Design review of an antibody Fv against the probable chemoreceptor glutamine deamidase CheD

Target sequence: MGEMIKVGMADMNVCKPPDSITTLGLGSCVGIVLYDPGKKVSGMVHVMLPDSTKIKNNENIAKFADTGIDELVRRLLVLGATRSSLVAKIAGGAQMFAFSSNNDMLRVGERNVEATKEKLNSLRIPILAQDTGLNYGRTIEFNPESSELLIKSVGKPQKKI

Starting design, with VH and VL each numbered sequentially: VH: EVQLVESGGGLVQPGGSLRLSCAASGFKGYDFIMHWVRQAPGKGLEWVASIMDLLDATSYADSVKGRFTISADTSKNTAYLQMNSLRAEDTAVYYCARLAIIFGYDPDQDETSFDYWGQGTLVTVSS VL: DIQMTQSPSSLSASVGDRVTITCRASQSIGDGLAWYQQKPGKAPKLLIYSADTLQSGVPSRFSGSRSGTDFTLTISSLQPEDFATYYCQQLYDLPLTFGQGTKVEIK

In silico complex, binder last:
Amino acid sequence: MGEMIKVGMADMNVCKPPDSITTLGLGSCVGIVLYDPGKKVSGMVHVMLPDSTKIKNNENIAKFADTGIDELVRRLLVLGATRSSLVAKIAGGAQMFAFSSNNDMLRVGERNVEATKEKLNSLRIPILAQDTGLNYGRTIEFNPESSELLIKSVGKPQKKI
Amino acid sequence: EVQLVESGGGLVQPGGSLRLSCAASGFKGYDFIMHWVRQAPGKGLEWVASIMDLLDATSYADSVKGRFTISADTSKNTAYLQMNSLRAEDTAVYYCARLAIIFGYDPDQDETSFDYWGQGTLVTVSS
Amino acid sequence: DIQMTQSPSSLSASVGDRVTITCRASQSIGDGLAWYQQKPGKAPKLLIYSADTLQSGVPSRFSGSRSGTDFTLTISSLQPEDFATYYCQQLYDLPLTFGQGTKVEIK
Repeated sequence: MGEMIKVGMADMNVCKPPDSITTLGLGSCVGIVLYDPGKKVSGMVHVMLPDSTKIKNNENIAKFADTGIDELVRRLLVLGATRSSLVAKIAGGAQMFAFSSNNDMLRVGERNVEATKEKLNSLRIPILAQDTGLNYGRTIEFNPESSELLIKSVGKPQKKI
Repeated sequence: EVQLVESGGGLVQPGGSLRLSCAASGFKGYDFIMHWVRQAPGKGLEWVASIMDLLDATSYADSVKGRFTISADTSKNTAYLQMNSLRAEDTAVYYCARLAIIFGYDPDQDETSFDYWGQGTLVTVSS
Repeated sequence: DIQMTQSPSSLSASVGDRVTITCRASQSIGDGLAWYQQKPGKAPKLLIYSADTLQSGVPSRFSGSRSGTDFTLTISSLQPEDFATYYCQQLYDLPLTFGQGTKVEIK
């Protein structure tokens, strides 16, 4: 029986069986899982913001989609993942106190999802599944043995993607 | 317990300056988002300015652009409103408020309350 | 700017009455509307967000609804503590404009 590794906001970690990895309370943040299904090496980053170049206090590289994804890839390669085998599953990016908005200041969830997809596409890492947007929070758990991402939301049935 | 406390109001002549403070306590520190909303005597609510420190973003109502500056010192959990070139129509009670955009939350705590207001501070601009 | 036209500007009602207040947005704002209650000398208090979602701790006699750009706050059975001024605010786009307010007075 393995441990559940918890990833905090603006943080990341890596995981192999028998352990699993989780992050709690995704609102406008995006939880990004990268993994090598053959080697069963995985990691998760909980990003808050889309673009480190737009923020003066950007020393925390896990906070941003652009820098957080790069670092997570680096850590997975160190653990023996094959670069060409990396795939992704993502969740979050909600507008929880929801108002539809054209204003960038108010569209943080949508911007995070867009930046995440753009960054993964530029790295040629396929997104195999996603549960993003909408207006509710999510907690996610990834099992590197099964490659399943469990999604928990208040008042909704759990689902695996 | 989450609290917002405004200070710095007072009587000032037209053309003068004041600096308002909004001290926040009881927050988890995930983000620092503050709004200033004012209410002239006997009138309704008017949004004045916003700061989202995490985004390096500020915005202002047209009625105050160029005269007011919102800022934050996150090490003190405090937002400021620097008000310059004050006019009689700026006379109002000034509230600071937090209207949250939820980046992340702790599902084990009741953090669904994201609309907090201070008690207000009165600014009177009169000769 | 998005204008919020709130009506009526005031009303008189008795305890137990059903009270309805409306806000009309000058353009589509989706569900990006909040309702506030304000008592004299106090800060506003959030009642409803996302047009129809009740804030934690707010009594169930308060409800919100939307039809297009028309938004409604309803108090199903007015209580003595509900005599206050009510405001809508759109949160769709800057500036974050408020309606002019509706004063609910005792008859």

Nothing here has been measured; every structure and every effect on binding is a prediction.

Variant 1. With VH Met34Ile/Phe103Pro, in CDR-H1 and CDR-H3, predicted binding is weaker than for the starting design, which remains the baseline. VH Met34 has no consistent target contact. VH Phe103 hydrogen-bonds backbone to backbone with CheD Gly27, Ser28 and Cys29, and rests against Cys29, Met48 and Val108. The model cannot place the variant reliably. Proline lacks a backbone NH and restricts loop shape, so it may break this pairing, although the two edits are not separated.

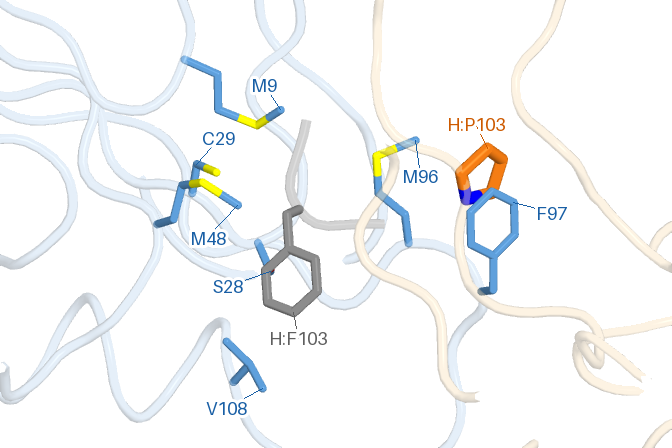
VH Phe103Pro, laid onto the earlier design's pose near CheD Ser28, Cys29, Met48 and Val108, with the old side chain gray, the new one orange and target residues blue. The close-ups each come from a single predicted structure, whose polar contacts are dashed; some don't hold up in repeat predictions, and the text doesn't count them.

Variant 2. VH Phe114Leu in CDR-H3 and VL Tyr92Asp in CDR-L3 leave predicted affinity about the same, and neither is kept. VH Phe114 lies against CheD Phe97, whereas the smaller leucine only grazes Ala98. At VL 92, aspartate gives up the tyrosine's packing with CheD Ser100 and Ser101 but retains hydrogen bonds to Ser101 and Asn102, and now leans on Asn102. Neither ring seems essential, perhaps because these polar links survive.

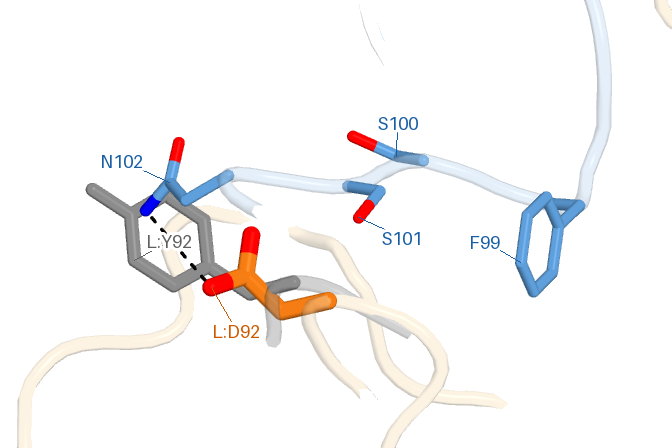
VL Tyr92Asp beside CheD Ser100, Ser101 and Asn102.

Variant 3. VL Tyr92Phe/Asp93Asn, both in CDR-L3, makes the design less likely to bind, by the model, and is dropped. In the baseline, these VL residues hydrogen-bond to CheD Ser101, Asn102 and Asn103; the variant has no dependable placement. The edits remove a hydroxyl and a negative charge facing a polar loop. Since position 92 accepts aspartate in variant 2, it may simply need a polar group, but the change at 93 could equally be responsible.

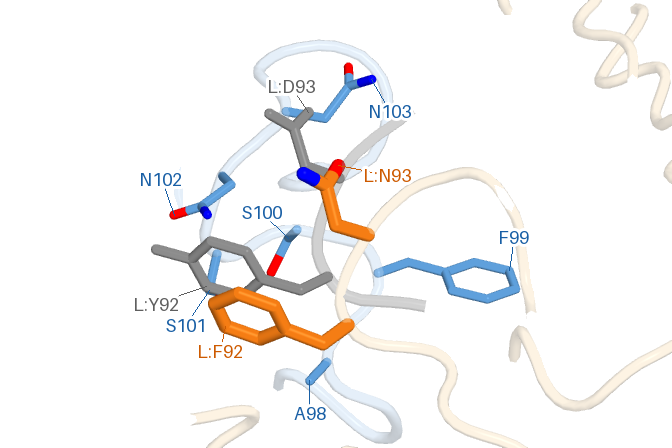
VL Tyr92Phe/Asp93Asn along the CheD loop from Ala98 to Asn103.

Variant 4. For VH Ile102Thr in CDR-H3, predicted affinity decreases, so isoleucine stays. VH Ile102 presses against CheD Met96 while its backbone hydrogen-bonds to Ser28. The model finds no convincing arrangement with threonine. Both side chains are beta-branched, but threonine is smaller and polar, which suggests that the surface around CheD Met96 needs nonpolar cover.

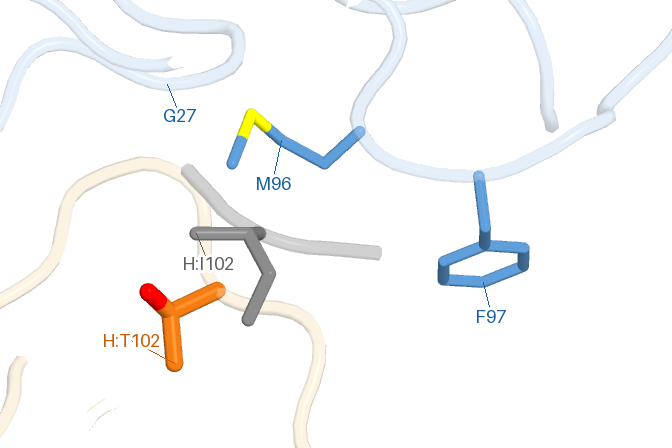
VH Ile102Thr near CheD Gly27, Met96 and Phe97.

Variant 5. The pair VH Leu54Asp/Tyr105Phe, in CDR-H2 and CDR-H3, gives weaker predicted binding and is set aside. VH Leu54 sits against CheD Met48, Leu49 and Lys63. VH Tyr105 contacts CheD Gly25 and Gly137 and shares a backbone hydrogen bond with Gly25. The variant's position is uncertain. Putting a carboxylate against methionine and leucine is a plausible cost, even with a lysine nearby, but the lost tyrosine hydroxyl may also matter.

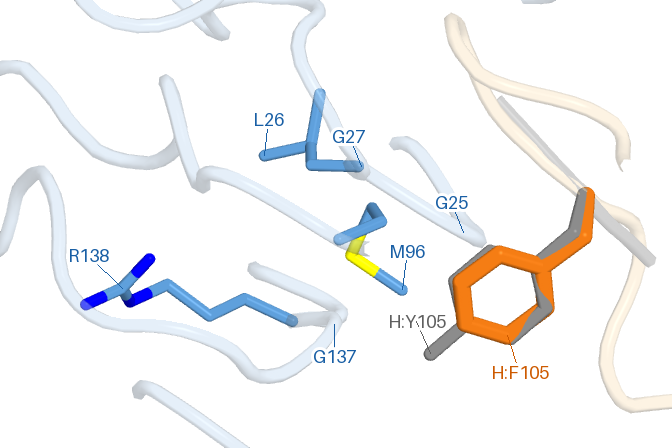
VH Tyr105Phe near CheD Gly25, Leu26, Gly27 and Gly137.

Variant 6. With VH Tyr105Trp alone, the design is less likely to bind, by the model, and the baseline stands. The tyrosine lies against CheD Gly25 and Gly137, where the absence of side chains lets a ring approach the backbone closely. The larger indole may not fit there, though without a trustworthy structure of the variant this remains an inference.

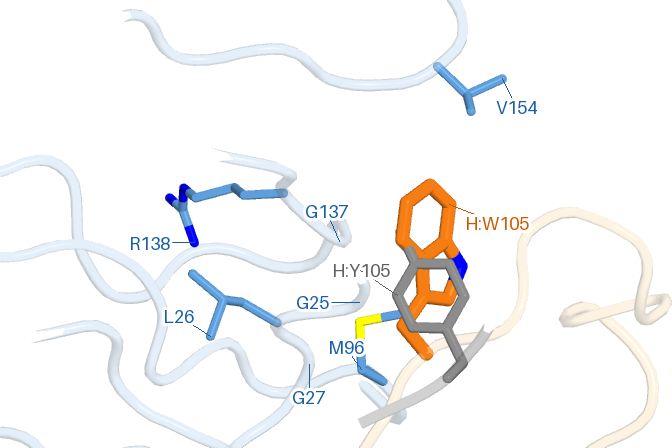
VH Tyr105Trp near CheD Gly25, Leu26, Gly137 and Val154.

Variant 7. With VH Asp56Glu in CDR-H2, predicted binding is stronger, and this becomes the baseline. The aspartate touches CheD Ile55 and hydrogen-bonds to the backbone of Lys56. Glutamate keeps both interactions, adds packing against Lys56 and also bonds to the backbone of Asn57. Its extra methylene probably lets the carboxylate reach further along this loop's backbone NH groups. The gain comes despite VH Leu54 losing touch with CheD Leu49.

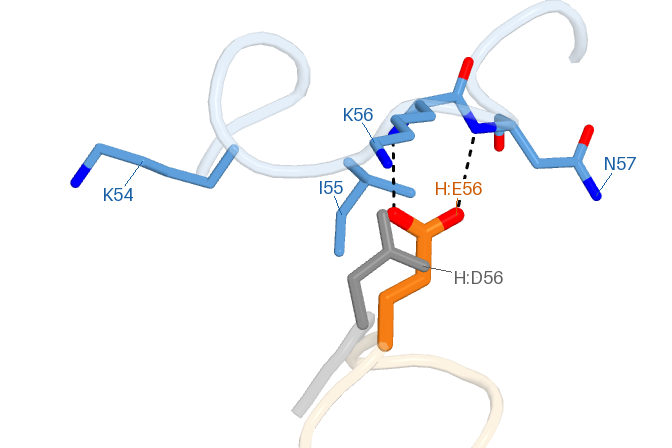
VH Asp56Glu beside CheD Ile55, Lys56 and Asn57.

Variant 8. Predicted affinity is essentially unchanged by VH Ser50Trp/Phe103Ile, in CDR-H2 and CDR-H3, and the pair is not adopted. VH Ser50 only brushes CheD Met105, while tryptophan reaches Phe99 and Leu106. Isoleucine at VH 103 preserves the backbone bonds to CheD Gly27, Ser28 and Cys29 but loses the phenylalanine's contacts with Met48, Leu49 and Val108. Elsewhere, VH Leu54 regains CheD Leu49 and VH Ile101 meets CheD Phe99. The nonpolar gains and losses may cancel.

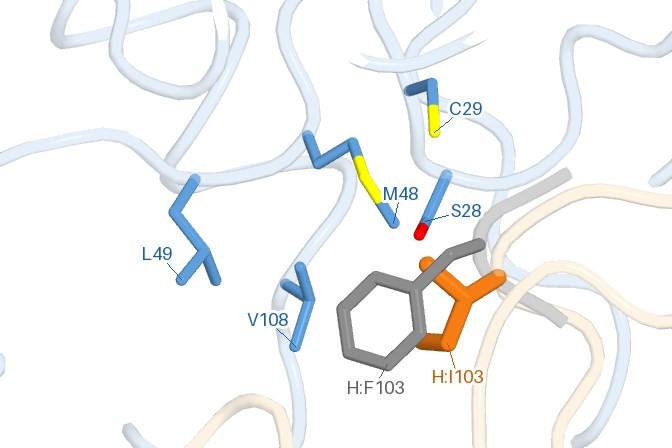
VH Phe103Ile near CheD Ser28, Cys29, Met48, Leu49 and Val108.

Variant 9. VH Phe103Tyr on its own makes little difference to predicted binding, and the baseline keeps phenylalanine. Tyrosine holds the backbone bond to CheD Ser28 and the contact with Val108, but drops the bonds to Gly27 and Cys29 and the packing with Met48 and Leu49. The contacts do not explain why these losses cost so little.

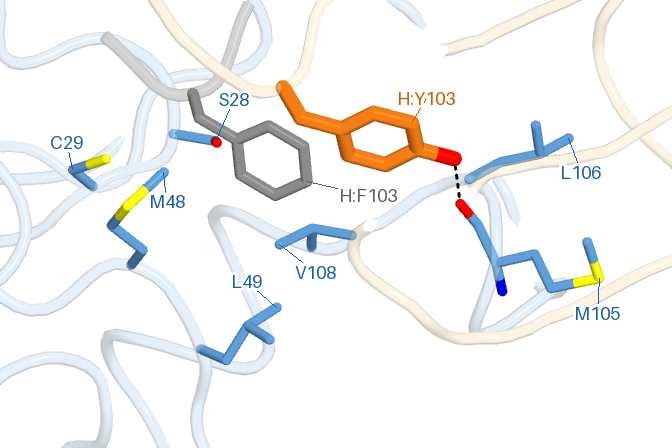
VH Phe103Tyr near CheD Ser28, Met48, Leu49 and Val108.

Variant 10. With VH Ile51Phe in CDR-H2 and VL Leu91Asn in CDR-L3, the design is about as likely to bind, by the model, so neither edit carries forward. VH 51 goes from a marginal contact with CheD Met105 to no consistent one, and VL 91 touches CheD Phe97 as either leucine or asparagine. Nearby, VH Met52 trades CheD Met105 for Leu106, VL Tyr92 and Leu94 gain contacts, and VH Leu55 and Ala100 lose some. The interface seems to rearrange without net benefit.

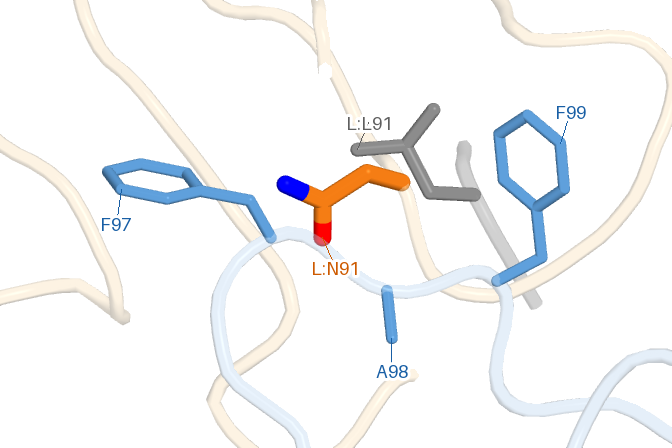
VL Leu91Asn beside CheD Phe97, Ala98 and Phe99.

Variant 11. VH Leu55Tyr, in CDR-H2, decreases predicted affinity and is discarded. The leucine nestles among CheD Leu49, Met105 and Val108, a nonpolar group well suited to a compact aliphatic side chain. Tyrosine yields no reliable model of the complex. Its longer, rigid ring and polar tip probably fit this space poorly.

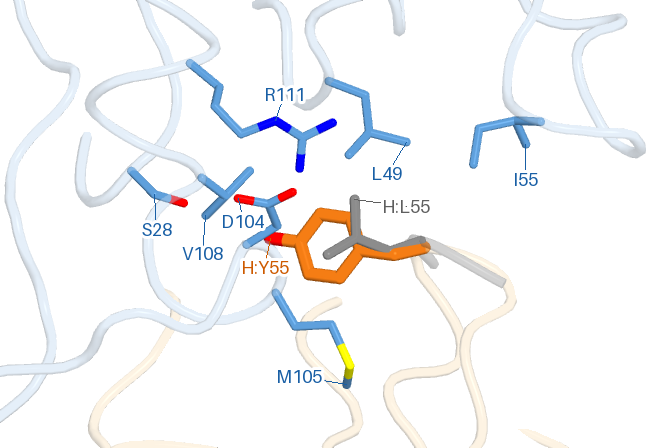
VH Leu55Tyr among CheD Leu49, Met105, Val108 and Arg111.

Variant 12. For VH Glu56Met with VL Ser50Ile, in CDR-H2 and CDR-L2, predicted binding is much weaker, and the baseline is retained. VH Glu56 hydrogen-bonds to the backbone of CheD Lys56 and Asn57, and VL Ser50 to that of CheD Phe97. Neither replacement side chain can make those bonds, and the model cannot settle on a placement. Losing polar anchors on both chains is a likely cause, with each edit's share unknown.

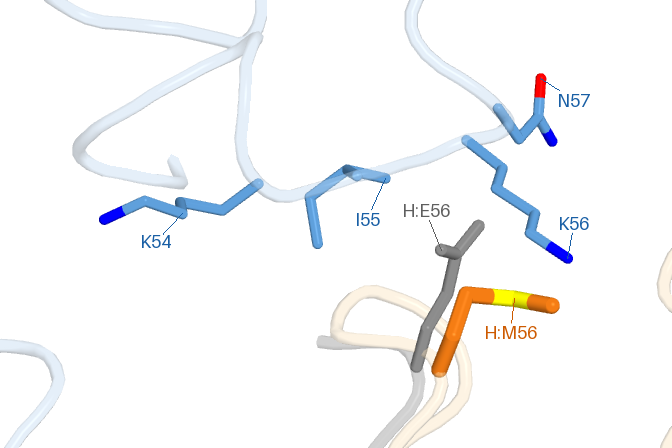
VH Glu56Met beside CheD Ile55, Lys56 and Asn57.

Variant 13. Under VH Met52Phe in CDR-H2 and VL Asp31Leu in CDR-L1, predicted affinity increases, and both edits enter the baseline. VH Met52 contacts CheD Met105, whereas phenylalanine covers both Met105 and Leu106. VL 31 goes from grazing CheD Phe97 to having no consistent contact. VH Leu55 and Tyr105 lose their contacts with CheD Leu49 and Leu26, respectively. Broader nonpolar cover by the ring is the more visible explanation, but removing the VL charge could also contribute.

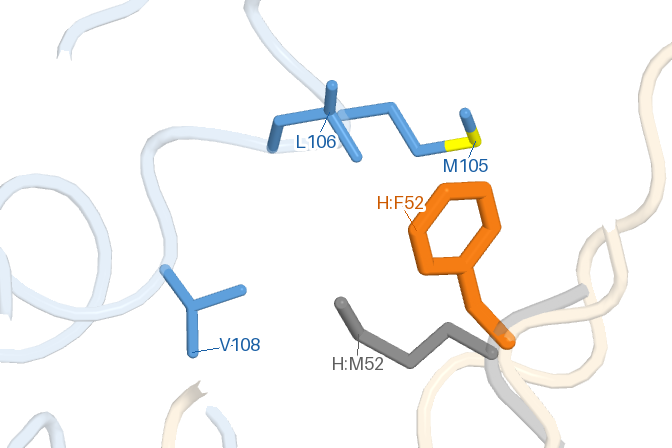
VH Met52Phe near CheD Met105, Leu106 and Val108.

Variant 14. VH Phe103Tyr/Pro107Ser, both in CDR-H3, makes the design more likely to bind, by the model, and becomes the baseline. Tyrosine keeps the phenylalanine's backbone bonds to CheD Ser28 and its contact with Val108, and adds a hydrogen bond to the backbone of Met105. Serine gives up the proline's contact with CheD Leu24. VH Tyr30 gains CheD Cys29, while VH Tyr105 no longer rests on CheD Gly25 and Gly137. Because Phe103Tyr alone is neutral in variant 9, the benefit may depend on a loop relaxed by Pro107Ser or on the edits from variant 13.

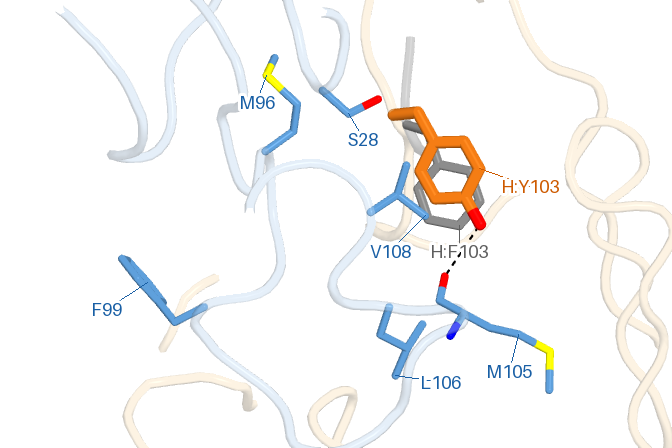
VH Phe103Tyr near CheD Ser28, Met105, Leu106 and Val108.

Variant 15. With VH Ala57Val in CDR-H2 and VL Leu31Ala in CDR-L1, predicted affinity decreases sharply, and both are rejected. VH Ala57 touches CheD Met105 and VL Leu31 skims CheD Phe99; neither replacement holds a contact. The Fv shifts on the target. CDR-H3 gains backbone bonds to CheD Gly25, Ser28 and Cys29, but VH Phe52 and Leu55 both lose CheD Met105, and VH Tyr30 loses CheD Cys29. Valine may be too bulky for the fit around CheD Met105, though the VL edit cannot be excluded.

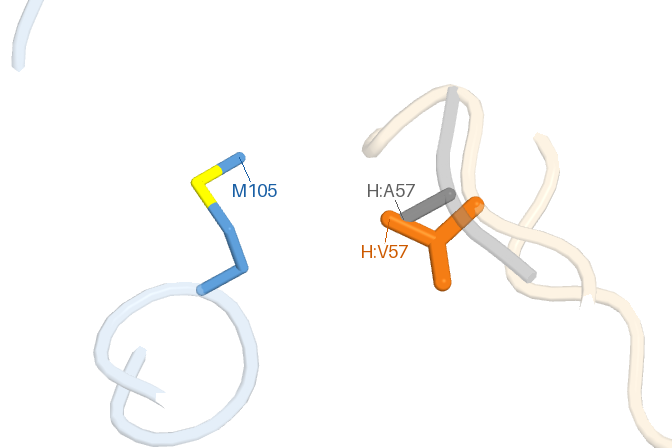
VH Ala57Val beside CheD Met105.

Variant 16. VH Glu56Gly/Ile102Asp, in CDR-H2 and CDR-H3, leaves the design far less likely to bind, by the model, and the baseline holds. Glycine removes the side chain that grips CheD Ile55, Lys56 and Asn57. Aspartate puts a charge where VH Ile102 covers CheD Met96 and Phe97. No credible placement emerges. Variants 4 and 7 suggest that both edits could be costly.

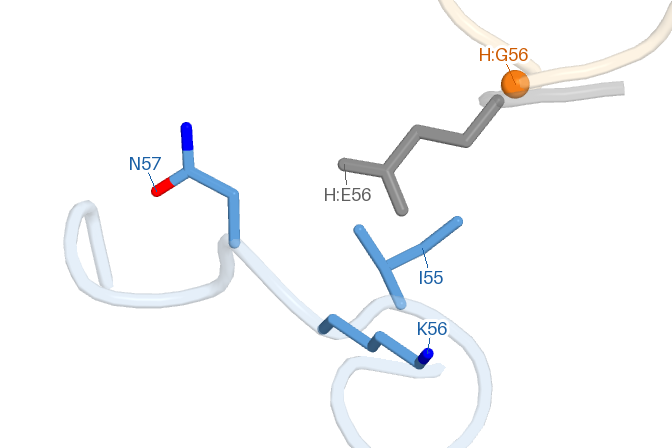
VH Glu56Gly beside CheD Ile55, Lys56 and Asn57.

The best design is variant 14, which carries VH Met52Phe/Asp56Glu/Phe103Tyr/Pro107Ser and VL Asp31Leu. Its predicted binding is much stronger than that of the starting design, and its interface is modelled with confidence.

Final sequence: VH: EVQLVESGGGLVQPGGSLRLSCAASGFKGYDFIMHWVRQAPGKGLEWVASIFDLLEATSYADSVKGRFTISADTSKNTAYLQMNSLRAEDTAVYYCARLAIIYGYDSDQDETSFDYWGQGTLVTVSS VL: DIQMTQSPSSLSASVGDRVTITCRASQSIGLGLAWYQQKPGKAPKLLIYSADTLQSGVPSRFSGSRSGTDFTLTISSLQPEDFATYYCQQLYDLPLTFGQGTKVEIK

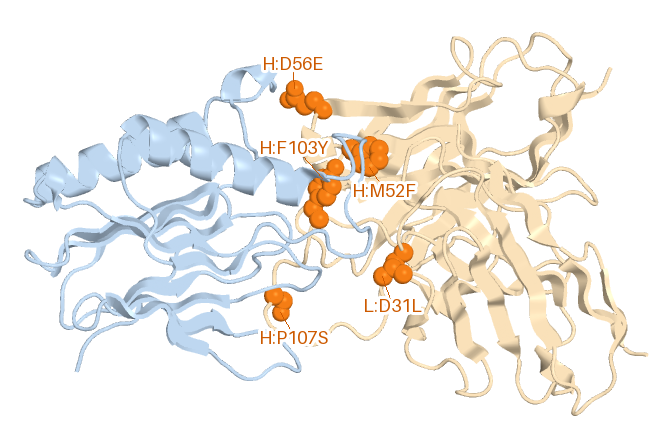
The whole final complex, with CheD pale blue, the Fv pale orange and the side chains that differ from the start shown as orange spheres.

For CheD, the predictions favor nonpolar cover of two patches. Around the target's Met105, Leu106 and Val108, the preferred design has phenylalanine at VH 52, leucine at VH 55 and a small alanine at VH 57. The target's Met96 and Phe97 are covered by VH Ile102, with VH Phe114 and VL Tyr49 also against Phe97. VH Leu54 covers the target's Met48 and Leu49.

They also favor hydrogen bonds to the target's loop backbones. The clearest case is glutamate at VH 56, reaching CheD Lys56 and Asn57. VH 103 pairs with CheD Ser28 and tolerates phenylalanine, isoleucine or tyrosine in the combinations tried, with tyrosine also bonding to CheD Met105 in the final design. Polar groups at VL 92 and 93 appear to suit the CheD loop from Ser101 to Asn103.

The single edits that the predictions disfavor are threonine at VH 102, tyrosine at VH 55 and tryptophan at VH 105. On less certain evidence from paired edits, they also argue against proline at VH 103, charge at VH 54 or 102, extra bulk at VH 57 and loss of the carboxylate at VH 56.